# Reading a nanobody interface with HopJ

The target is HopJ, a bacterial type III effector protein. The site is a mostly helical surface, with hydrophobic side chains bordered by polar and charged ones.

Target sequence, possibly one domain of the protein: MALDILAQLDSGHAKFVDVIARIDSEYNHTATAFSNGTQHNAATENQGSAKVFSFAKINQLDQADTLKLFAEHYAAVLATPEANDHQNIRQFMQNGWDGIKFEGTALIAK

Starting nanobody, 122 residues: EVQLVESGGGLVQPGGSLTLSCAASGSISSIDFMAWYRQAPGKKRELVAGIFNSGPPIYMDSVKGRFTISRDNAKNSVYLQMNSLRAEDTAVYYCAALLLGSSRTVKPKWYWGQGTLVTVSS

Co-folded model of the target and the binder:
Amino acid sequence: MALDILAQLDSGHAKFVDVIARIDSEYNHTATAFSNGTQHNAATENQGSAKVFSFAKINQLDQADTLKLFAEHYAAVLATPEANDHQNIRQFMQNGWDGIKFEGTALIAK
Amino acid sequence: EVQLVESGGGLVQPGGSLTLSCAASGSISSIDFMAWYRQAPGKKRELVAGIFNSGPPIYMDSVKGRFTISRDNAKNSVYLQMNSLRAEDTAVYYCAALLLGSSRTVKPKWYWGQGTLVTVSS
């Protein structure tokens, strides 16, 4: 459940690889294009982000909890506020859910 | 709207201690992340320490074990206890707050204080 992985993240015991592993254990992933603010992601790009955003939407997570799912990558973004890497995280910080639009269904429950 | 006011900067000898304070106007319980950043001349602004509403604080490697960030929601304040100060800690320290909006009401925004100078020198 989403609460279990969030609790592991809040305790400092989980990394992004653990988040992805949890999503993959519960869902079948289909590579899917999506927009996120000014970041446009083809189906061949950024599918870890596609998994996180789709999982968060299915589980009705708010913006703050969704950002926590990026784990050490969210911390890296916060450490470098003037950088331009990790645009899917930075765009989601700025626009939240209003900036997210998928071109299909990325995750289907097993 | 959030306004941030820093205090506690000054001149200190190597090995000394300072406590930086940052007071926020408004409720800081709605602020998802508060942090101290610093900028030395000719360098990029870098995160020193940050604290979330929940979860462990984050620290840059060079301050780990020397600096402690804490948050007091009742006083709308965040603090940075700096111990064992070194010359390399000399910088302007900025308090920052990130308000993550909900999809229904408020867009996310960064708020920055005006900075407080910390000088570590003999």

All structures here, and all gains and losses in binding, come from computation rather than experiment. Numbering runs sequentially along each chain, not by an antibody scheme.

At the start, the binder's Phe33, Phe52 and Trp110 gather around target Leu78. Its CDR2 loop reaches target Asp10 and Lys68, while CDR3 covers target Gln63, Leu67 and Met93. Each mutant is built on the baseline, the best design so far. Residues belong to the binder unless identified as the target's.

## S54D + G55Y + L100Y

This mutant comes out far behind the starting design in the prediction. Ser54 normally hydrogen-bonds to target Asp10 and Lys68, with Gly55 nearby, and Leu100 rests on target Gln63, Ala64 and Leu67. Two tyrosines may crowd these spots, but no reliable pose emerges to show it.

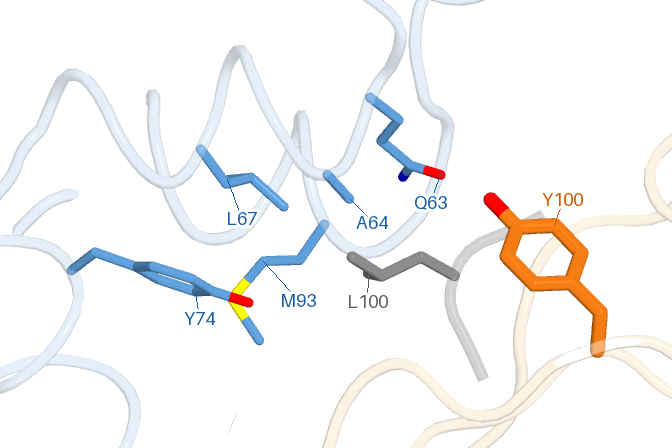
L100Y laid onto the earlier pose, with the old side chain gray, the new one orange, and target Gln63, Leu67 and Met93 among the blue residues. Each close-up shows one of several predicted models, with close polar atoms joined by dashes; the text goes by what most predictions agree on, which may be fewer bonds.

## G55D + K109R

Predicted binding is reduced. Asp55 brings a negative charge close to target Asp10, and Ser54 loses both hydrogen bonds. Repulsion is a plausible cause, though Arg109, which only grazes target Gln94, is not tested separately.

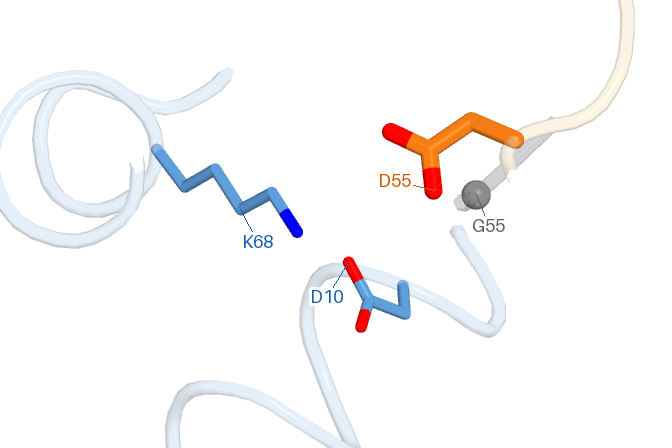
G55D beside target Asp10 and Lys68.

## F33W + S54N

Predicted binding is essentially unchanged, so the baseline stays. Trp33 covers target Leu78 as phenylalanine does. Asn54 touches target Asp10 without serine's hydrogen bonds, suggesting that those bonds are dispensable.

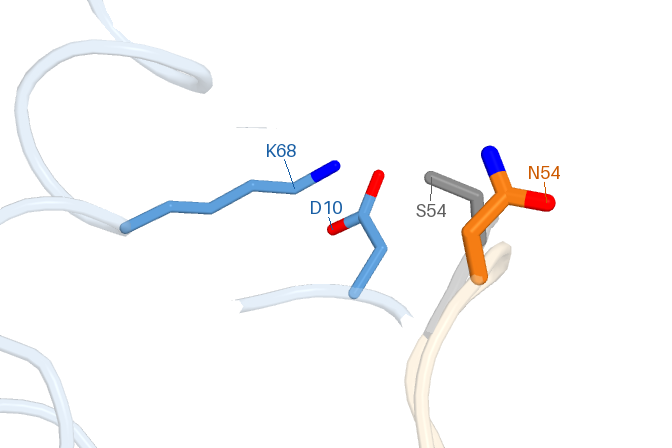
S54N beside target Asp10 and Lys68.

## P56S + I58L

The mutant ties with the baseline in the prediction and is not kept. Ser56 adds a hydrogen bond to the backbone of target Asp10, while Ser54 loses its bond to target Lys68, perhaps an even trade. Leu58, like isoleucine, rests on target Ala75.

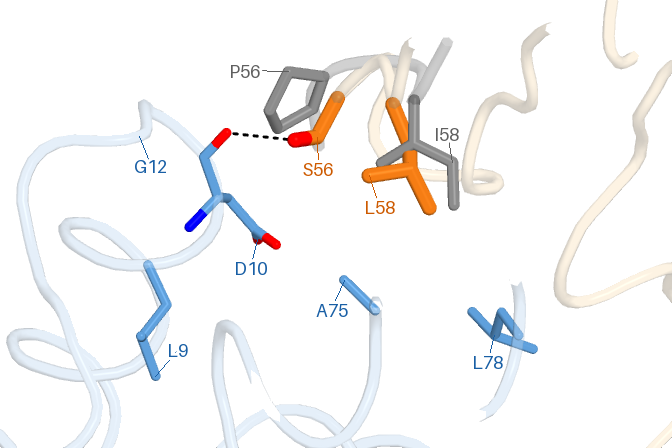
P56S and I58L with target Asp10, Ala75 and Leu78.

## F33V + G101Q + P108W

The result is a large predicted loss. The smaller Val33 no longer reaches target Leu78, and Gln101 loses glycine's backbone hydrogen bond to target Gln63. In a shifted pose, Trp108 takes over that bond but leaves target Met93 and Gln94. A new salt bridge from Asp32 to target Lys68 apparently cannot compensate.

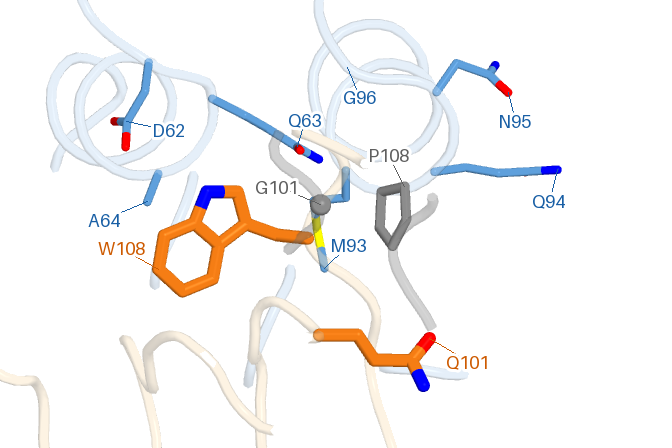
P108W and G101Q with target Gln63, Ala64, Met93 and Gln94.

## I58F + L100V + S103G

This mutant is expected to be a weaker binder. Phe58 loses isoleucine's contact with target Ala75, possibly because a rigid ring fits poorly there. Val100 keeps leucine's partners, and position 103 hardly meets the target before or after.

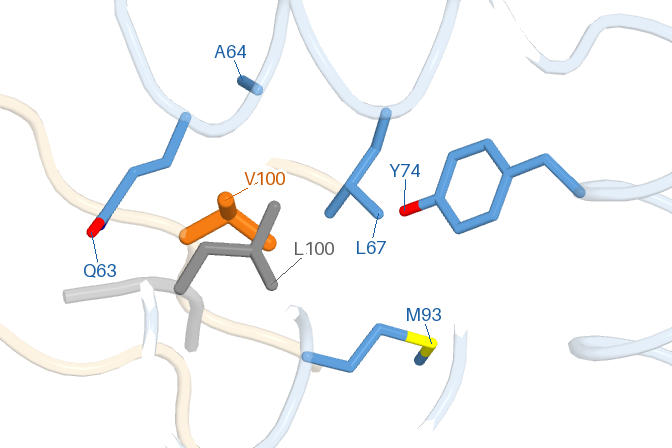
L100V with target Gln63, Ala64 and Leu67.

## I58W + L100Q

The pair scores below the baseline and adopts a different pose. Trp58 moves from target Ala75 to target Tyr74 and Leu78. Gln100 abandons the patch around target Leu67, which probably suits a hydrocarbon better than an amide.

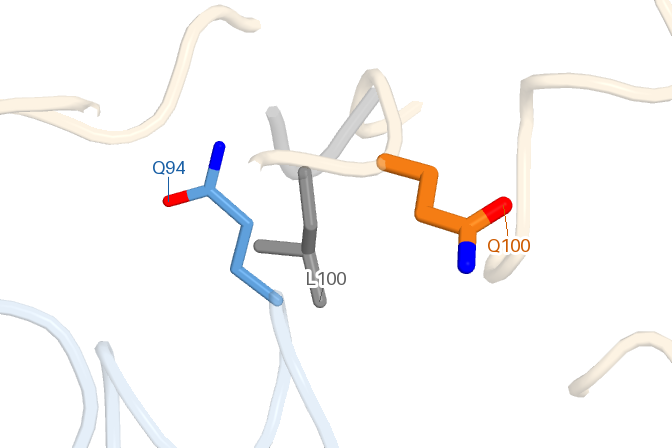
L100Q near target Gln94, with the old binder laid onto the new pose.

## S54D + I58L + R104L

Predicted binding is improved, and this mutant becomes the baseline. Leu58 now spans target Ala75 and Leu78, while Leu104 brushes target Asp98 where arginine has no steady partner. Backbone hydrogen bonds appear from Leu47 to target Ala79 and from Val106 to target Gln63.

Asp54 gives up serine's hydrogen bonds and sits by the like-charged target Asp10, so better seating elsewhere may outweigh a local cost. No single change can take the credit.

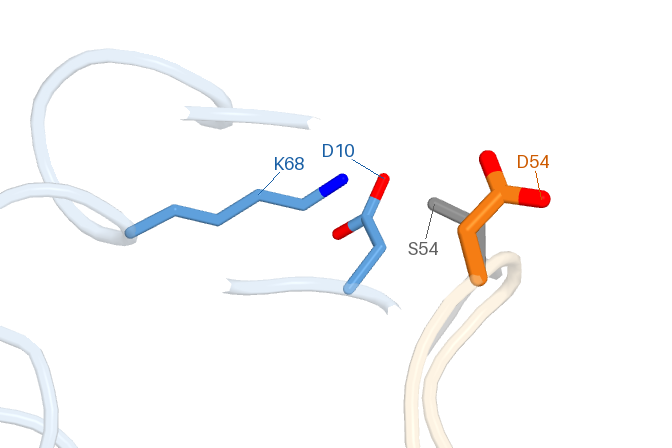
S54D beside target Asp10 and Lys68.

## L58I + K107R + P108E

The prediction puts this mutant behind the new baseline. Ile58 loses contact with target Ala75 and Leu78, and Glu108 gives up proline's contacts with target Gln63, Met93 and Gly96. Arg107 stays peripheral, like lysine. Poorer packing in both loops is a likely explanation.

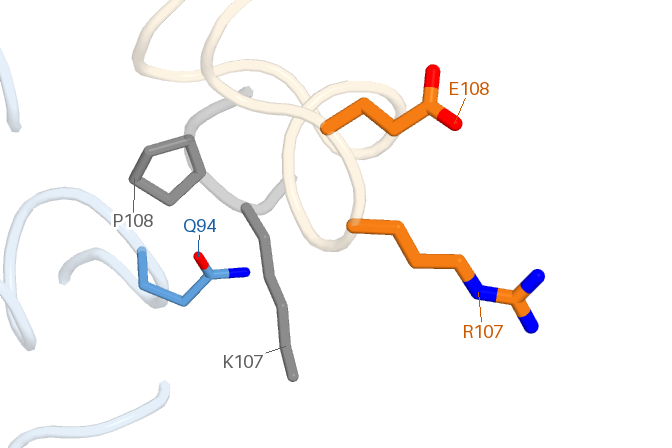
P108E and K107R near target Gln94, with the old binder laid onto the new pose.

## D54E + L104R + P108S

This mutant scores about level with the baseline, which stays. Ser108 replaces proline's packing with hydrogen bonds to the backbone of target Met93 and Gln94, and Arg104 meets target Asn95. Glu54 still faces target Asp10. Losses elsewhere, including Leu47's bond to target Ala79, may cancel the new contacts.

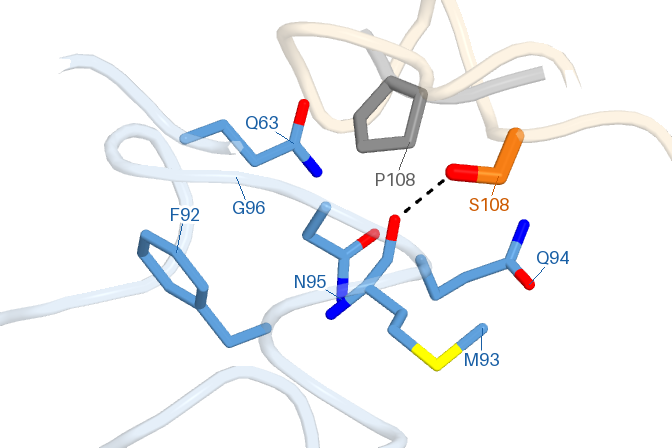
P108S with target Gln63, Met93 and Gln94.

## S102P + P108A

Here there is a predicted gain, and both changes join the baseline. The pose shifts: Ala108 rests on target Gln94, Leu100 reaches target Met93, and Asp54 forms a backbone hydrogen bond to target Lys68.

In this pose, Gly101 bonds to target Gln63 and to the backbones of target Met93, Asn95 and Gly96, while Ser103 and Lys107 bond to target Asn95. Pro102, like the serine it replaces, makes little contact, so relocating the proline may help by reshaping the loop.

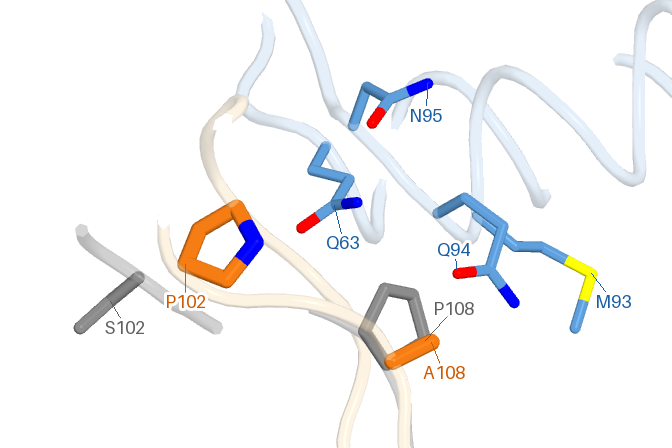
P108A and S102P near target Gln63 and Met93 to Asn95, with the old binder laid onto the new pose.

## F52W + L100N

Predicted binding falls sharply, and no trustworthy pose is found. In the baseline, Phe52 lies against target Tyr74 and Leu78, and Leu100 against target Gln63, Leu67 and Met93. A bulkier ring and a short polar amide could each disturb this largely hydrophobic packing.

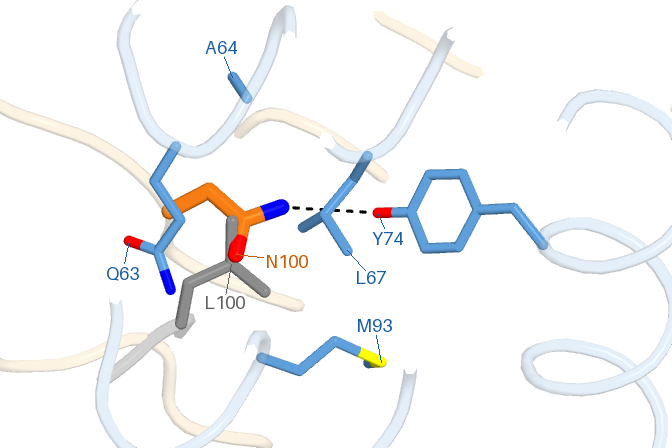
L100N with target Gln63, Leu67 and Met93.

## P56K + G101F

This mutant scores far below the baseline. Lys56 keeps proline's contact with target Asp10, but Phe101 loses glycine's hydrogen bonds, and Ser103 and Leu104 lose their hold on target Asn95. Having no side chain probably lets glycine bring the backbones together.

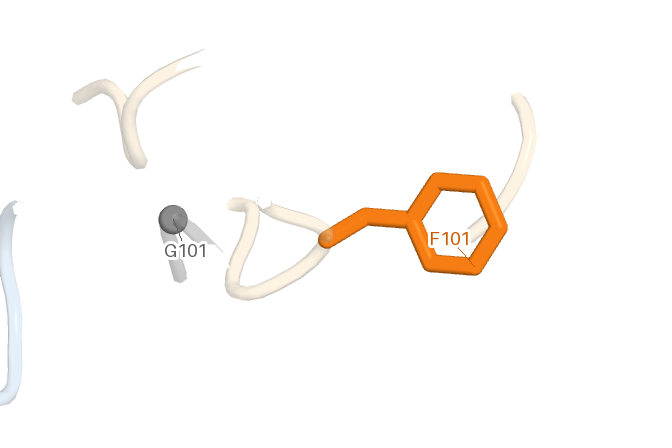
G101F, with the old binder laid onto the new pose and no target residue near enough to draw.

## K107A + A108S

A much weaker binder is expected. Ala107 cannot make lysine's hydrogen bond to target Asn95. Ser108 bonds to the backbone of target Met93 and Gln94, yet Leu100 and Gly101 lose their links to target Met93. New hydrogen bonds seem to help little if the surrounding loop loosens.

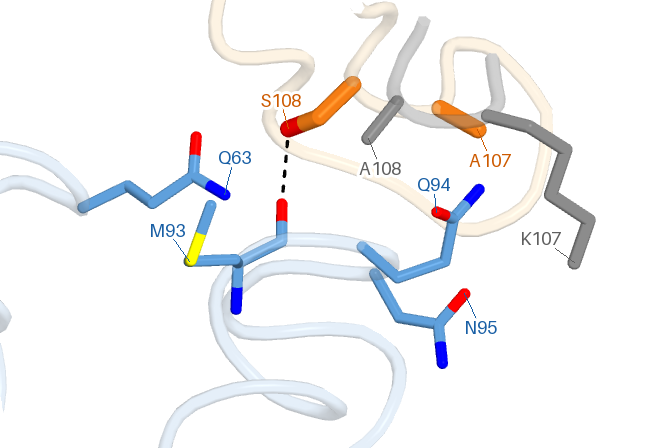
A108S and K107A with target Met93, Gln94 and Asn95.

## L104N + K107N

The predicted loss is large. Leu104 lies against target Asn95 and Asp98, whereas Asn104 only skims the latter. Asn107 loses the bond to target Asn95, perhaps because it lacks lysine's reach.

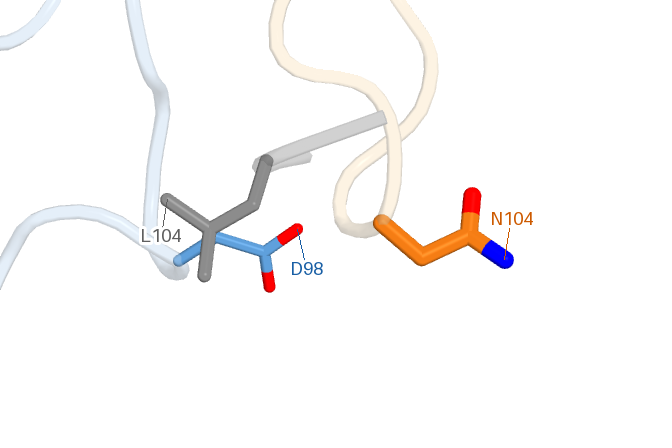
L104N near target Asp98, with the old binder laid onto the new pose.

## G101L + K107T + A108H

This mutant comes out far behind in the prediction. Leu101 makes no stable contact, Thr107 loses the bond to target Asn95, and Leu100 leaves target Gln63 and Leu67 as the pose shifts. His108 gains a backbone bond to target Gln63, apparently a poor substitute.

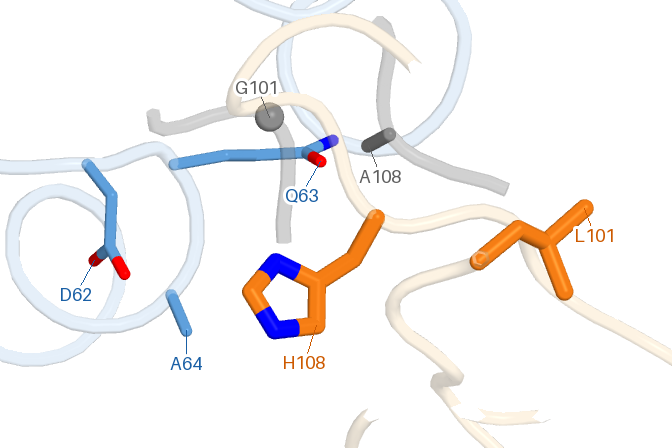
G101L and A108H near target Asp62, Gln63 and Ala64, with the old binder laid onto the new pose.

## L58F + L100F + L104I

Predicted binding is greatly reduced. Phe58 loses target Ala75, Phe100 trades target Met93 for target Ala64, and Ile104 moves to target Trp97. In the shifted pose, Gly101 no longer bonds to target Gln63. All three replacements are hydrophobic, which suggests that shape matters too.

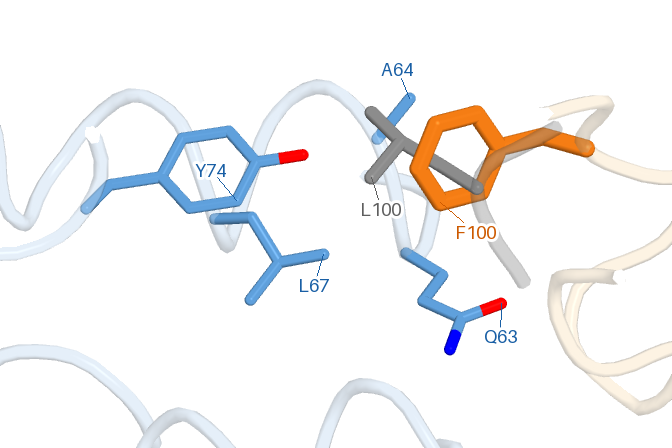
L100F near target Gln63, Ala64 and Leu67, with the old binder laid onto the new pose.

## G101E + P102N + S103G

The mutant scores far below the baseline. Glu101 keeps the bond to target Gln63 but loses those to target Met93, Asn95 and Gly96, and Gly103 releases target Asn95. The pose shifts, and removing proline may also make the loop more flexible.

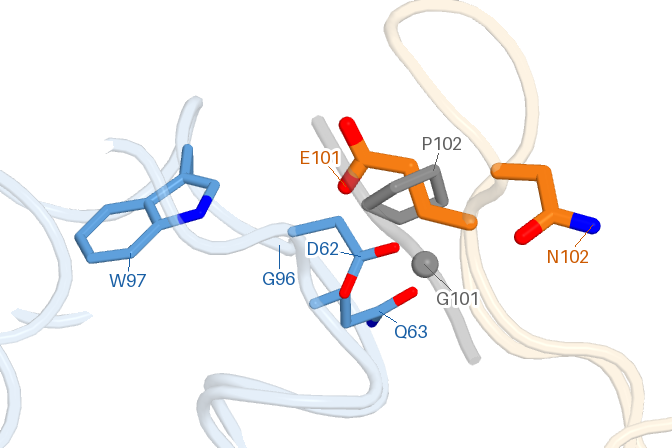
G101E and P102N near target Asp62, Gln63 and Gly96, with the old binder laid onto the new pose.

## F33W + L98F + G101L

These changes give a large predicted loss. Trp33 and Phe98 retain the contacts with target Leu78 and Met93, respectively. Leu101 still bonds to target Gln63 but loses glycine's backbone-to-backbone bonds, making it the likeliest cause, though it is not isolated.

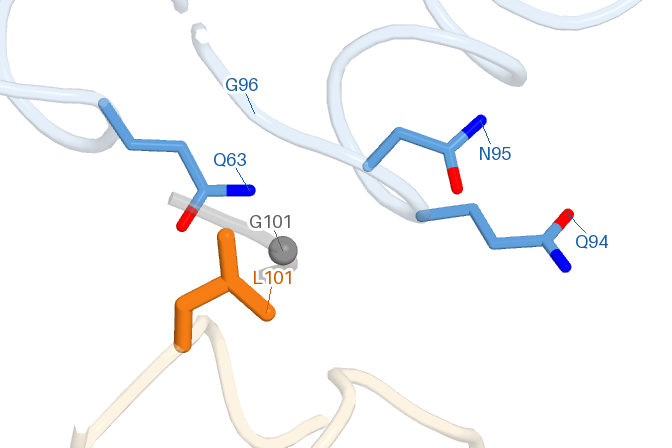
G101L near target Gln63 and Gln94 to Gly96, with the old binder laid onto the new pose.

## The resulting design

The best design carries S54D + I58L + S102P + R104L + P108A. Its interface is confidently modelled, and it comes out far ahead of the start in the prediction.

Final sequence: EVQLVESGGGLVQPGGSLTLSCAASGSISSIDFMAWYRQAPGKKRELVAGIFNDGPPLYMDSVKGRFTISRDNAKNSVYLQMNSLRAEDTAVYYCAALLLGPSLTVKAKWYWGQGTLVTVSS

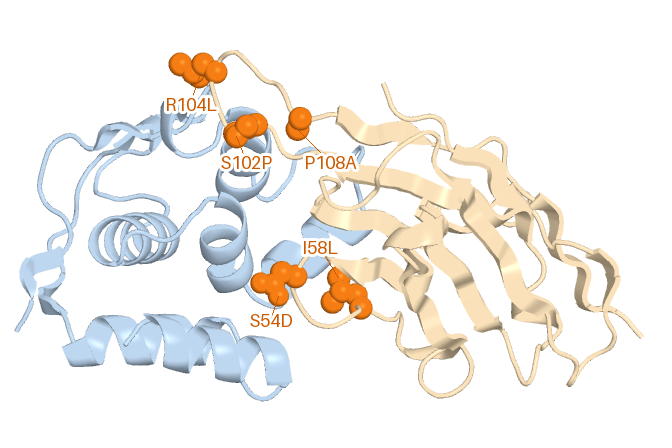
The whole final complex, with the target pale blue, the binder pale orange and side chains that differ from the start as orange spheres.

## What this target wants from a binder

The predictions favor aromatic side chains at binder positions 33, 52 and 110 around target Leu78, with Tyr37 bonding to its backbone. Leucine suits positions 58 and 100, where it covers target Ala75, Leu67 and Met93.

They also favor a CDR3 backbone lying close against target Met93 to Gly96. Gly101 and Ser103 supply backbone hydrogen bonds, Leu104 adds packing, and the long Lys107 reaches target Asn95. Pro102 and Ala108 together appear to support this shape.

The predictions argue against enlarging Gly101, shortening Lys107, placing rings at 58 or 100, making 100 polar, or putting an acid at 55. Each was tested only alongside other changes, so these cautions remain inferences.